Mutating a nanobody against an Aeromonas Hpt domain-containing protein

Target, an Hpt domain-containing protein from Aeromonas (possibly a single domain of it): GISWLTLFGDEEVARSMAREYLEANRQDGEDMMLALARQDTQALVETAHRIKGAARMVGQQALATEAAQLEAAARLKQLDRLDELGQTVQALMDAIRGEMELWLDE

Starting nanobody, numbered sequentially along the chain: QVQLQESGGGLVQAGGSLRLSCAASGNIGSMNVMGWYRQAPGKEREFVAGIALSGRTDYADSVKGRFTISRDNAKNTVYLQMNSLKPEDTAVYYCAVKDFAGSDGPELYYYWGQGTQVTVSS

This is the structural model for those sequences.
């Protein structure tokens, strides 16, 4: 699974951080979807920035890379790219959430 | 496939109210946004309101304080309560579902209703 014990050094700390990440992941995913629906590029910049930071904290480099691309596209107001980039970010967020939920149910 | 069925449009005097409904049928993913868009003659379609599965909402600035979006997750139905209507609210209103299919790959599904006419007379 995810190397949470290596990252935090203690299983209870790792589980607490995973639960906090799961809540942030859900909230940020909803914020991203609402911002995409409105094409609110400033909201997307802020949300993608948070997703990128959270992904780095938990060692999820692929998600951090895609969130950075979404953030950049939103800053440049490249509206024709936002839905595809958002879809890719959401798919990665869903996959990570699924893995963490399984890990936490142990 | 998701199908959307809208109701509630019509003719109303300025200052009046209307409530739009949109029922979604079919398989909707666990991460979706339902919402309303509108298009007036000669203008681009614009966002009106959106609501996430959790109940979190967002509104266009032009309708904040006058319109309220809500959803009934058990019925997969979204509502738009429109109060203090103005002639500039006249448009065809479209229900939409934006559905991110996370488990089967990175496809964005964007489903639209047929539209319902709202006409606000002065």
């Amino acid at each position: 699974g995810i190397s949470w014990l290596t990252l935090f050094g203690d299983e209870e700390v790792a589980r607490s951080m995973a639960r906090e990440y799961l809540e942030a992941n859900r909230q940020d995913g909803e914020d991203m979807m609402l911002a995409l629906a409105r094409q609110d590029t400033q909201a997307l910049v802020e949300t993608a920035h948070r997703i990128k930071g959270a992904a780095r904290m938990v060692g999820q480099q692929a998600l951090a890379t895609e969130a950075a691309q979404l953030e950049a596209a939103a800053r440049l107001k490249q509206l024709d790219r936002l839905d595809e980039l958002g879809q890719t970010v959401q798919a990665l967020m869903d996959a990570i959430r699924g893995e963490m939920e399984l890990w936490l149910d142990e | 496939q998701v199908q959307l069925q809208e109701s509630g449009g019509g003719l109303v005097q300025a200052g009046g109210s209307l409530r739009l409904s949109c029922a979604a049928s079919g398989n909707i993913g666990s991460m979706n946004v339902m919402g309303w868009y509108r298009q007036a003659p000669g203008k681009e379609r614009e966002f009106v309101a959106g609501i996430a599965l959790s109940g979190r909402t967002d509104y266009a600035d032009s309708v904040k304080g006058r319109f309220t979006i809500s959803r009934d997750n058990a019925k997969n139905t979204v509502y738009l309560q429109m109060n203090s209507l103005k002639p500039e609210d006249t448009a065809v209103y479209y229900c939409a579902v934006k559905d991110f299919a996370g488990s089967d790959g990175p496809e964005l599904y964007y489903y639209w209703g047929q539209g319902t006419q709202v006409t606000v007379s002065s």

The structures and binding effects that follow, however plausible, are computed predictions and not measurements.

The starting nanobody is the initial reference. The first mutant carries p.Ala52Val in CDR2, where alanine rests against target Glu30. Predicted binding is greatly improved. Valine keeps that contact and also reaches target Met33 and Leu34, so its branched side chain probably covers a hydrophobic patch that alanine leaves open. This mutant becomes the reference.

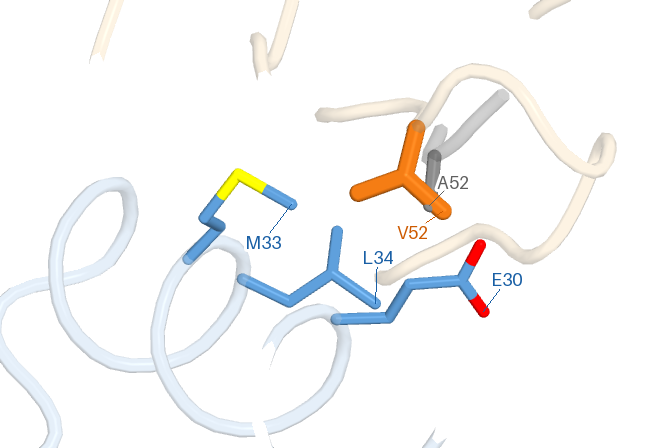
The p.Ala52Val site with target Glu30, Met33 and Leu34, showing the old side chain in gray, the new one in orange and target residues in blue. The close-ups each come from a single predicted structure, whose polar contacts are dashed; some don't hold up in repeat predictions, and the text doesn't count them.

In p.Met31Leu + p.Leu108Pro, the original CDR1 methionine touches target Met33 and Gln90, while the CDR3 leucine has no consistent partner. Predicted binding is essentially unchanged. Leu31 trades target Met33 for Asp94, perhaps an even exchange, and Pro108 also makes no lasting contact. The reference stays.

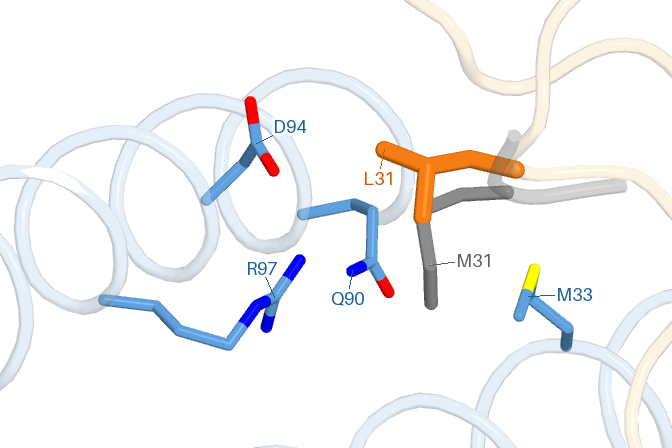
The p.Met31Leu mutation beside target Met33, Gln90, Asp94 and Arg97.

The mutant p.Ser54Arg + p.Asp58Phe replaces two polar CDR2 residues. Ser54 hydrogen-bonds to target Glu30, and Asp58 forms a salt bridge with target Arg38. It is predicted to bind far worse and is discarded. The complex cannot be modelled reliably, but removing the charge partner of Arg38 and putting a bulky residue in place of serine are both plausible causes.

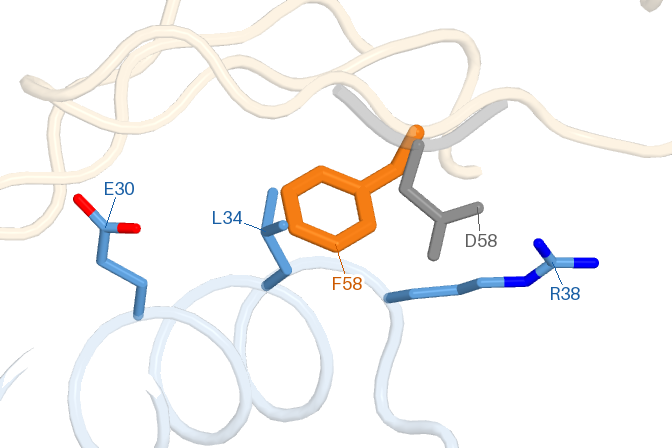
The p.Asp58Phe mutation laid onto the reference pose, with target Glu30, Leu34 and Arg38.

Next, p.Ser54Asp + p.Tyr110Trp alters the same hydrogen-bonding serine and a CDR3 tyrosine that grazes target Asp83. The pair is computed to be strongly unfavorable and is dropped. Asp54 places a negative charge against target Glu30, which suggests repulsion. Trp110 meets target Ala37 and the nanobody's Val52 loses target Met33, so the aspartate may not be solely responsible.

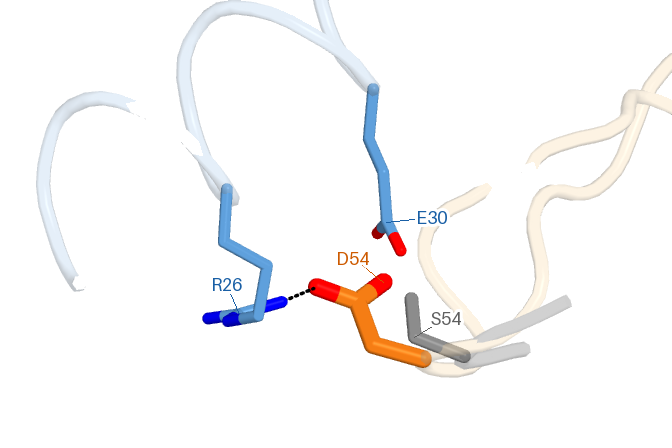
The p.Ser54Asp mutation near target Arg26 and Glu30.

The mutant p.Arg56Pro + p.Phe100Leu changes both CDR2 and CDR3. Arg56 forms salt bridges with target Glu30 and Asp31, while Phe100 lies across target Met33, Leu36, Gly86, Gln87 and Gln90. Predicted binding is sharply reduced, and the reference stands. No dependable binding geometry emerges. Proline cannot pair with the acids, and leucine offers less surface than an aromatic ring, so either mutation could explain the loss.

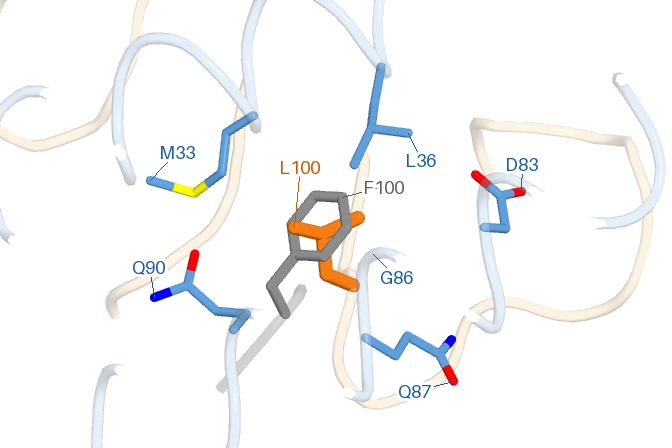
The p.Phe100Leu mutation among target Met33, Leu36, Asp83, Gly86, Gln87 and Gln90.

With p.Val52Ile + p.Arg56Gly, the mutations replace the valine touching target Glu30, Met33 and Leu34 and the arginine paired with target Glu30 and Asp31. This mutant is predicted to bind much worse and is set aside. Its placement on the target is uncertain. Glycine removes the positive charge, and isoleucine may be too large for the space that valine fills.

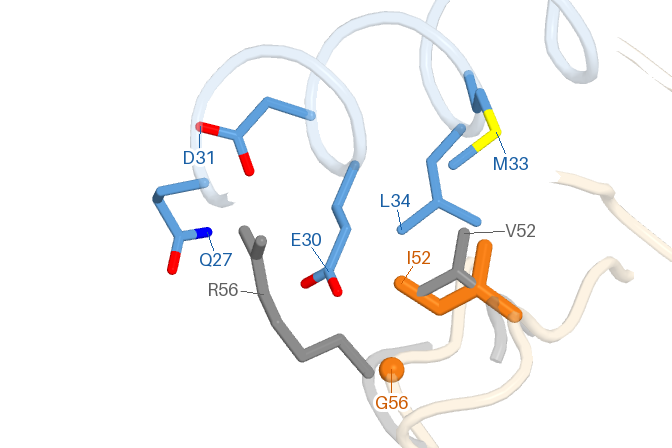
The p.Val52Ile + p.Arg56Gly mutations with target Gln27, Glu30, Asp31, Met33 and Leu34.

The single mutation p.Lys98Trp replaces a CDR3 lysine that forms a salt bridge with target Asp83 and a hydrogen bond to the backbone of target Leu36. Predicted binding is reduced, so lysine is retained. Tryptophan lies against target Leu36 and Ala37, but both polar interactions disappear, and nanobody residues 31, 33 and 52 lose some packing. Hydrophobic bulk appears to be a poor substitute for a well-placed charge.

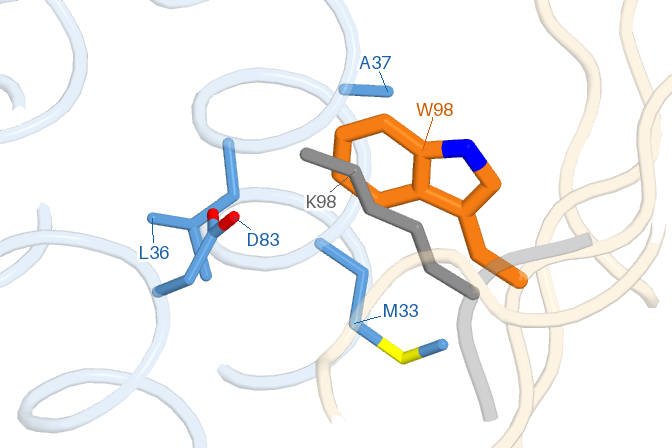
The p.Lys98Trp mutation with target Met33, Leu36, Ala37 and Asp83.

In p.Met31Leu + p.Tyr109Arg, the methionine touching target Met33 and Gln90 is replaced along with a CDR3 tyrosine that hydrogen-bonds to target Gln87. The mutant is predicted to bind better and becomes the reference. Leu31 again meets target Gln90 and Asp94. Arg109 has no stable partner, but the nanobody's Pro106 gains a backbone hydrogen bond to target Gln87, and its Leu108 settles against Asp83 and Gln87. A repositioned CDR3 may explain the gain, although neither mutation is tested alone.

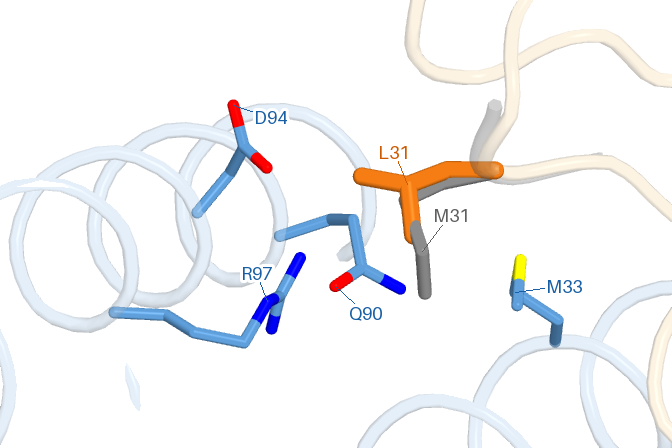
The p.Met31Leu mutation in this mutant, with target Met33, Gln90, Asp94 and Arg97.

The CDR2 pair p.Gly50Leu + p.Val52Ile replaces a glycine that only brushes target Leu34 and the valine against target Glu30, Met33 and Leu34. The combination is computed to be highly unfavorable and is not kept. Leu50 reaches target Ala37, but the nanobody's framework Phe47 loses that contact, and Ile52 no longer touches target Met33. The added volume probably disturbs a close fit.

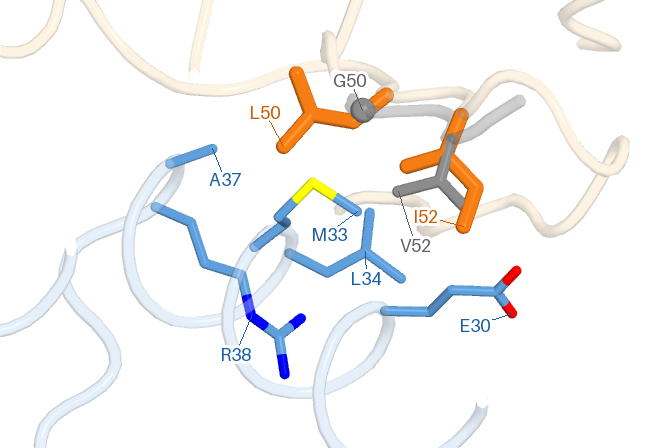
The p.Gly50Leu + p.Val52Ile mutations with target Glu30, Met33, Leu34, Ala37 and Arg38.

The mutant p.Val52Phe + p.Leu108Asp alters the same valine and the leucine that now rests on target Asp83 and Gln87. Predicted binding is greatly reduced, leaving the reference in place. There is no trustworthy model of this complex. Phenylalanine could overfill the valine site, and aspartate could be repelled by target Asp83.

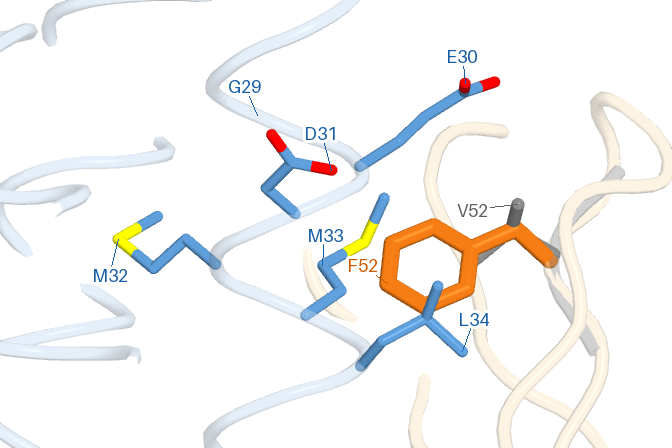
The p.Val52Phe mutation superimposed on the reference pose, beside target Gly29 through Leu34.

In p.Leu31Phe + p.Tyr110Phe, the original leucine touches target Gln90 and Asp94, and the tyrosine now hydrogen-bonds to target Asp83. Predicted binding stays about the same, and the reference is kept. Phe31 additionally reaches target Met33 and Arg97, while Phe110 still touches Asp83 but lacks the hydroxyl needed for the hydrogen bond. Gains and losses may cancel.

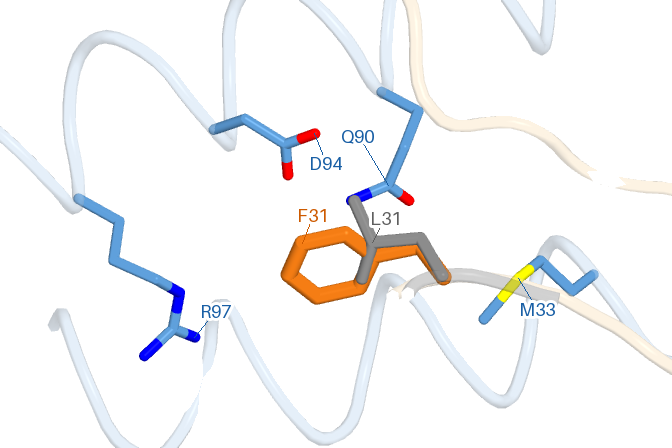
The p.Leu31Phe mutation with target Met33, Gln90, Asp94 and Arg97.

The mutant p.Ile51Val + p.Arg56Val changes a CDR2 isoleucine that skims target Leu34, together with the arginine that engages target Glu30, Asp31 and the Gln27 backbone. It is predicted to bind far worse and is dropped. Val51 remains marginal, whereas Val56 exchanges all those polar interactions for packing against target Leu34. Loss of the arginine is the likelier cause, consistent with the earlier mutants at position 56.

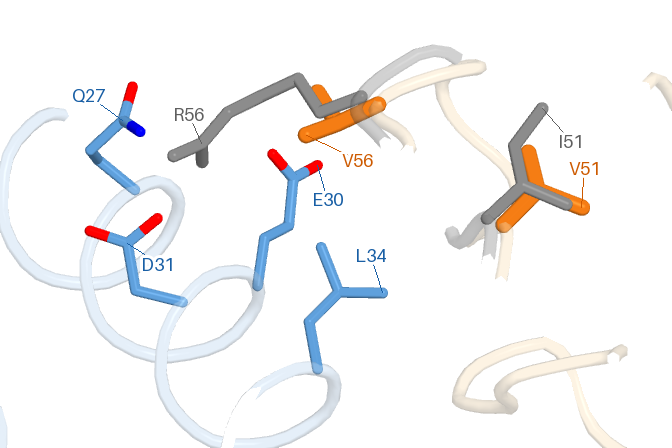
The p.Ile51Val + p.Arg56Val mutations with target Gln27, Glu30, Asp31 and Leu34.

Next, p.Ser30Arg + p.Glu107Ser replaces a CDR1 serine with no regular target contact and a CDR3 glutamate that lightly touches target Gln87. Predicted binding is improved, and this mutant becomes the reference. Arg30 forms a salt bridge with target Asp94, while Ser107 remains peripheral. The nanobody's Ser103 gains hydrogen bonds to Asp94, and its Ala101 takes over from Pro106 in making a backbone hydrogen bond to Gln87. Both mutations make the nanobody more positive, which probably suits this acidic surface, but their contributions cannot be separated.

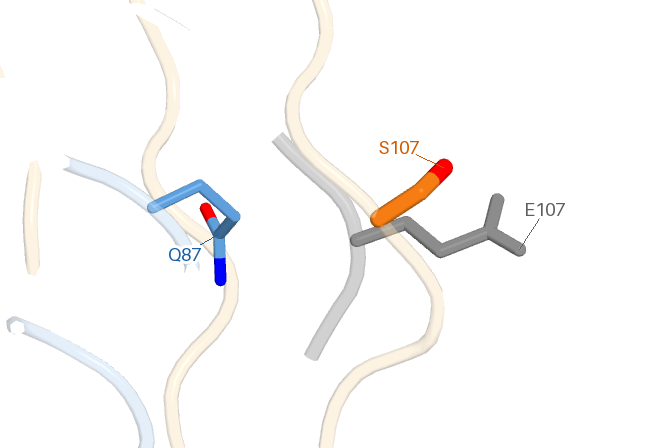
The p.Glu107Ser mutation beside target Gln87.

In p.Gly50Met + p.Thr57Leu, both original CDR2 residues make only glancing contact with target Leu34. The pair is computed to be strongly unfavorable and is discarded. No reliable complex is obtained, so contacts cannot explain the result. Crowding at position 50 would fit the earlier leucine mutant.

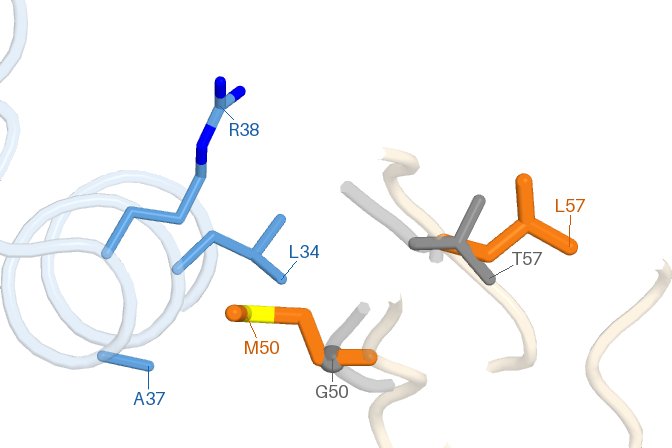
The p.Gly50Met + p.Thr57Leu mutations with target Leu34, Ala37 and Arg38.

The mutant p.Arg56Tyr + p.Phe100Leu replaces the arginine paired with target Glu30 and Asp31 and the phenylalanine lying on target Met33, Leu36 and Gln87. Predicted binding is much reduced, and the reference holds. The binding geometry is again unresolved. Tyrosine can donate a hydrogen bond but supplies no positive charge. Because Leu100 has only appeared alongside loss of Arg56, its own cost is unknown.

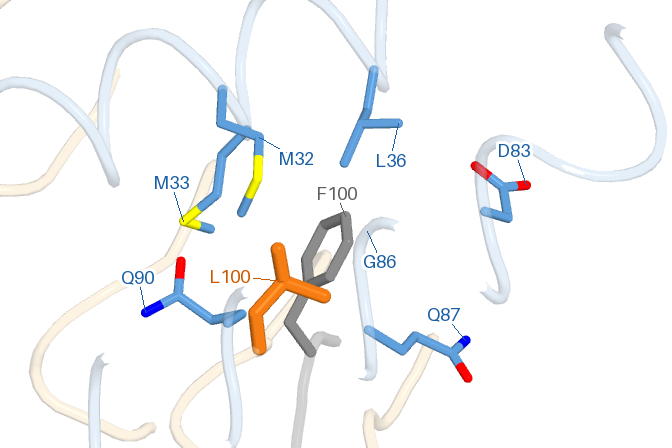
The p.Phe100Leu mutation with target Met32, Met33, Leu36, Asp83, Gly86, Gln87 and Gln90.

With p.Ile51Tyr + p.Ala101Leu, the residues replaced are the isoleucine skimming target Leu34 and the CDR3 alanine whose backbone hydrogen-bonds to target Gln87. This mutant is predicted to bind worse and is not carried forward. Tyr51 stays marginal. Leu101 reaches target Ala91 and Asp94, while the nanobody's Ser103 loses its hold on Asp94 and Ala95. The leucine may displace the loop, or the tyrosine may disturb the nanobody's own packing.

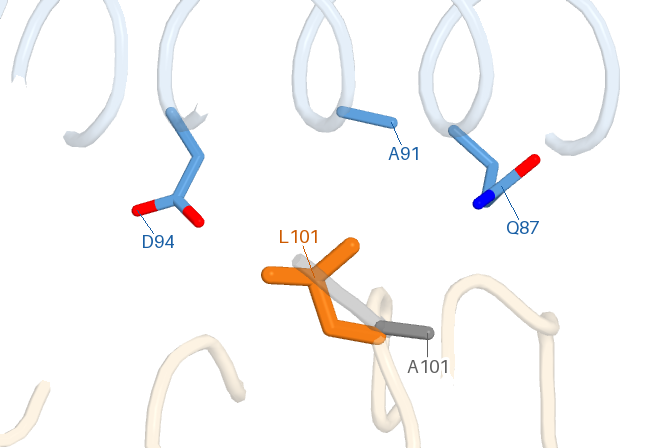
The p.Ala101Leu mutation with target Gln87, Ala91 and Asp94.

The CDR3 pair p.Ala101Ser + p.Leu108Pro alters that alanine and the leucine against target Asp83 and Gln87. Predicted binding is effectively unchanged, so the reference remains. Pro108 preserves the leucine's contacts, and the backbone hydrogen bond to target Gln87 passes from nanobody residue 101 to Gly102. The nanobody's Ser103 again loses its contacts, so that loss alone need not weaken predicted binding. New packing by its Phe100 and Pro106 may compensate.

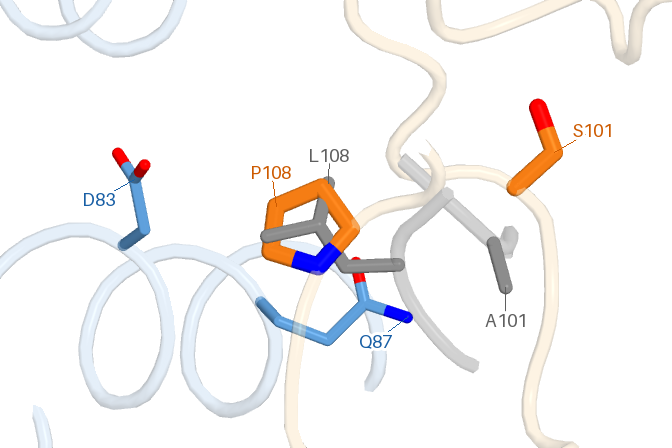
The p.Ala101Ser + p.Leu108Pro mutations with target Asp83 and Gln87.

The best design overall carries p.Ser30Arg + p.Met31Leu + p.Ala52Val + p.Glu107Ser + p.Tyr109Arg. Its interface is modelled with confidence, and it is predicted to bind far better than the starting nanobody.

Final sequence: QVQLQESGGGLVQAGGSLRLSCAASGNIGRLNVMGWYRQAPGKEREFVAGIVLSGRTDYADSVKGRFTISRDNAKNTVYLQMNSLKPEDTAVYYCAVKDFAGSDGPSLRYYWGQGTQVTVSS

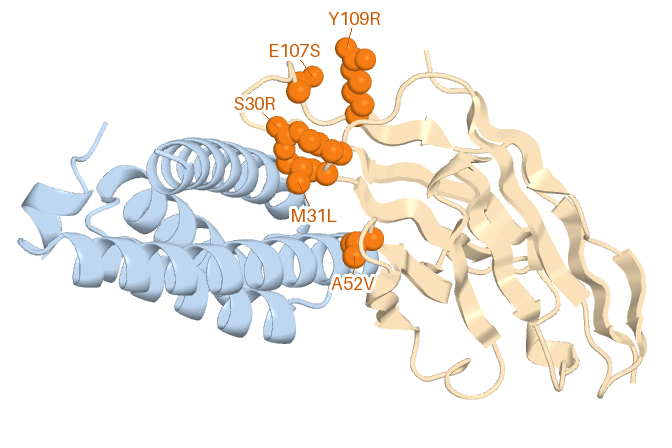
The final complex, with the target in pale blue, the nanobody in pale orange and side chains that differ from the start as orange spheres.

On this helical target surface, the predictions favor complementary charges around a closely fitted hydrophobic center. The nanobody's Arg56 pairs with target Glu30 and Asp31, its Lys98 with Asp83, and its Arg30 with Asp94. Its Asp58 and Asp61 meet target Arg38, and its small Ser54 hydrogen-bonds to Glu30. Between these polar sites, the nanobody's Val33, Phe47, Val52 and Phe100 cover target Met33, Leu34, Leu36 and Ala37. Valine in place of alanine at nanobody position 52 is the only predicted gain traced to a single mutation.

The predictions disfavor removing the nanobody's positive charges at 56 and 98, placing acids beside target Glu30 or Asp83, and exceeding glycine at 50, valine at 52 or serine at 54, although most of this evidence comes from paired mutations. There appears to be more freedom at nanobody positions 31 and 108, where methionine, leucine or phenylalanine at the former and leucine or proline at the latter are all accommodated.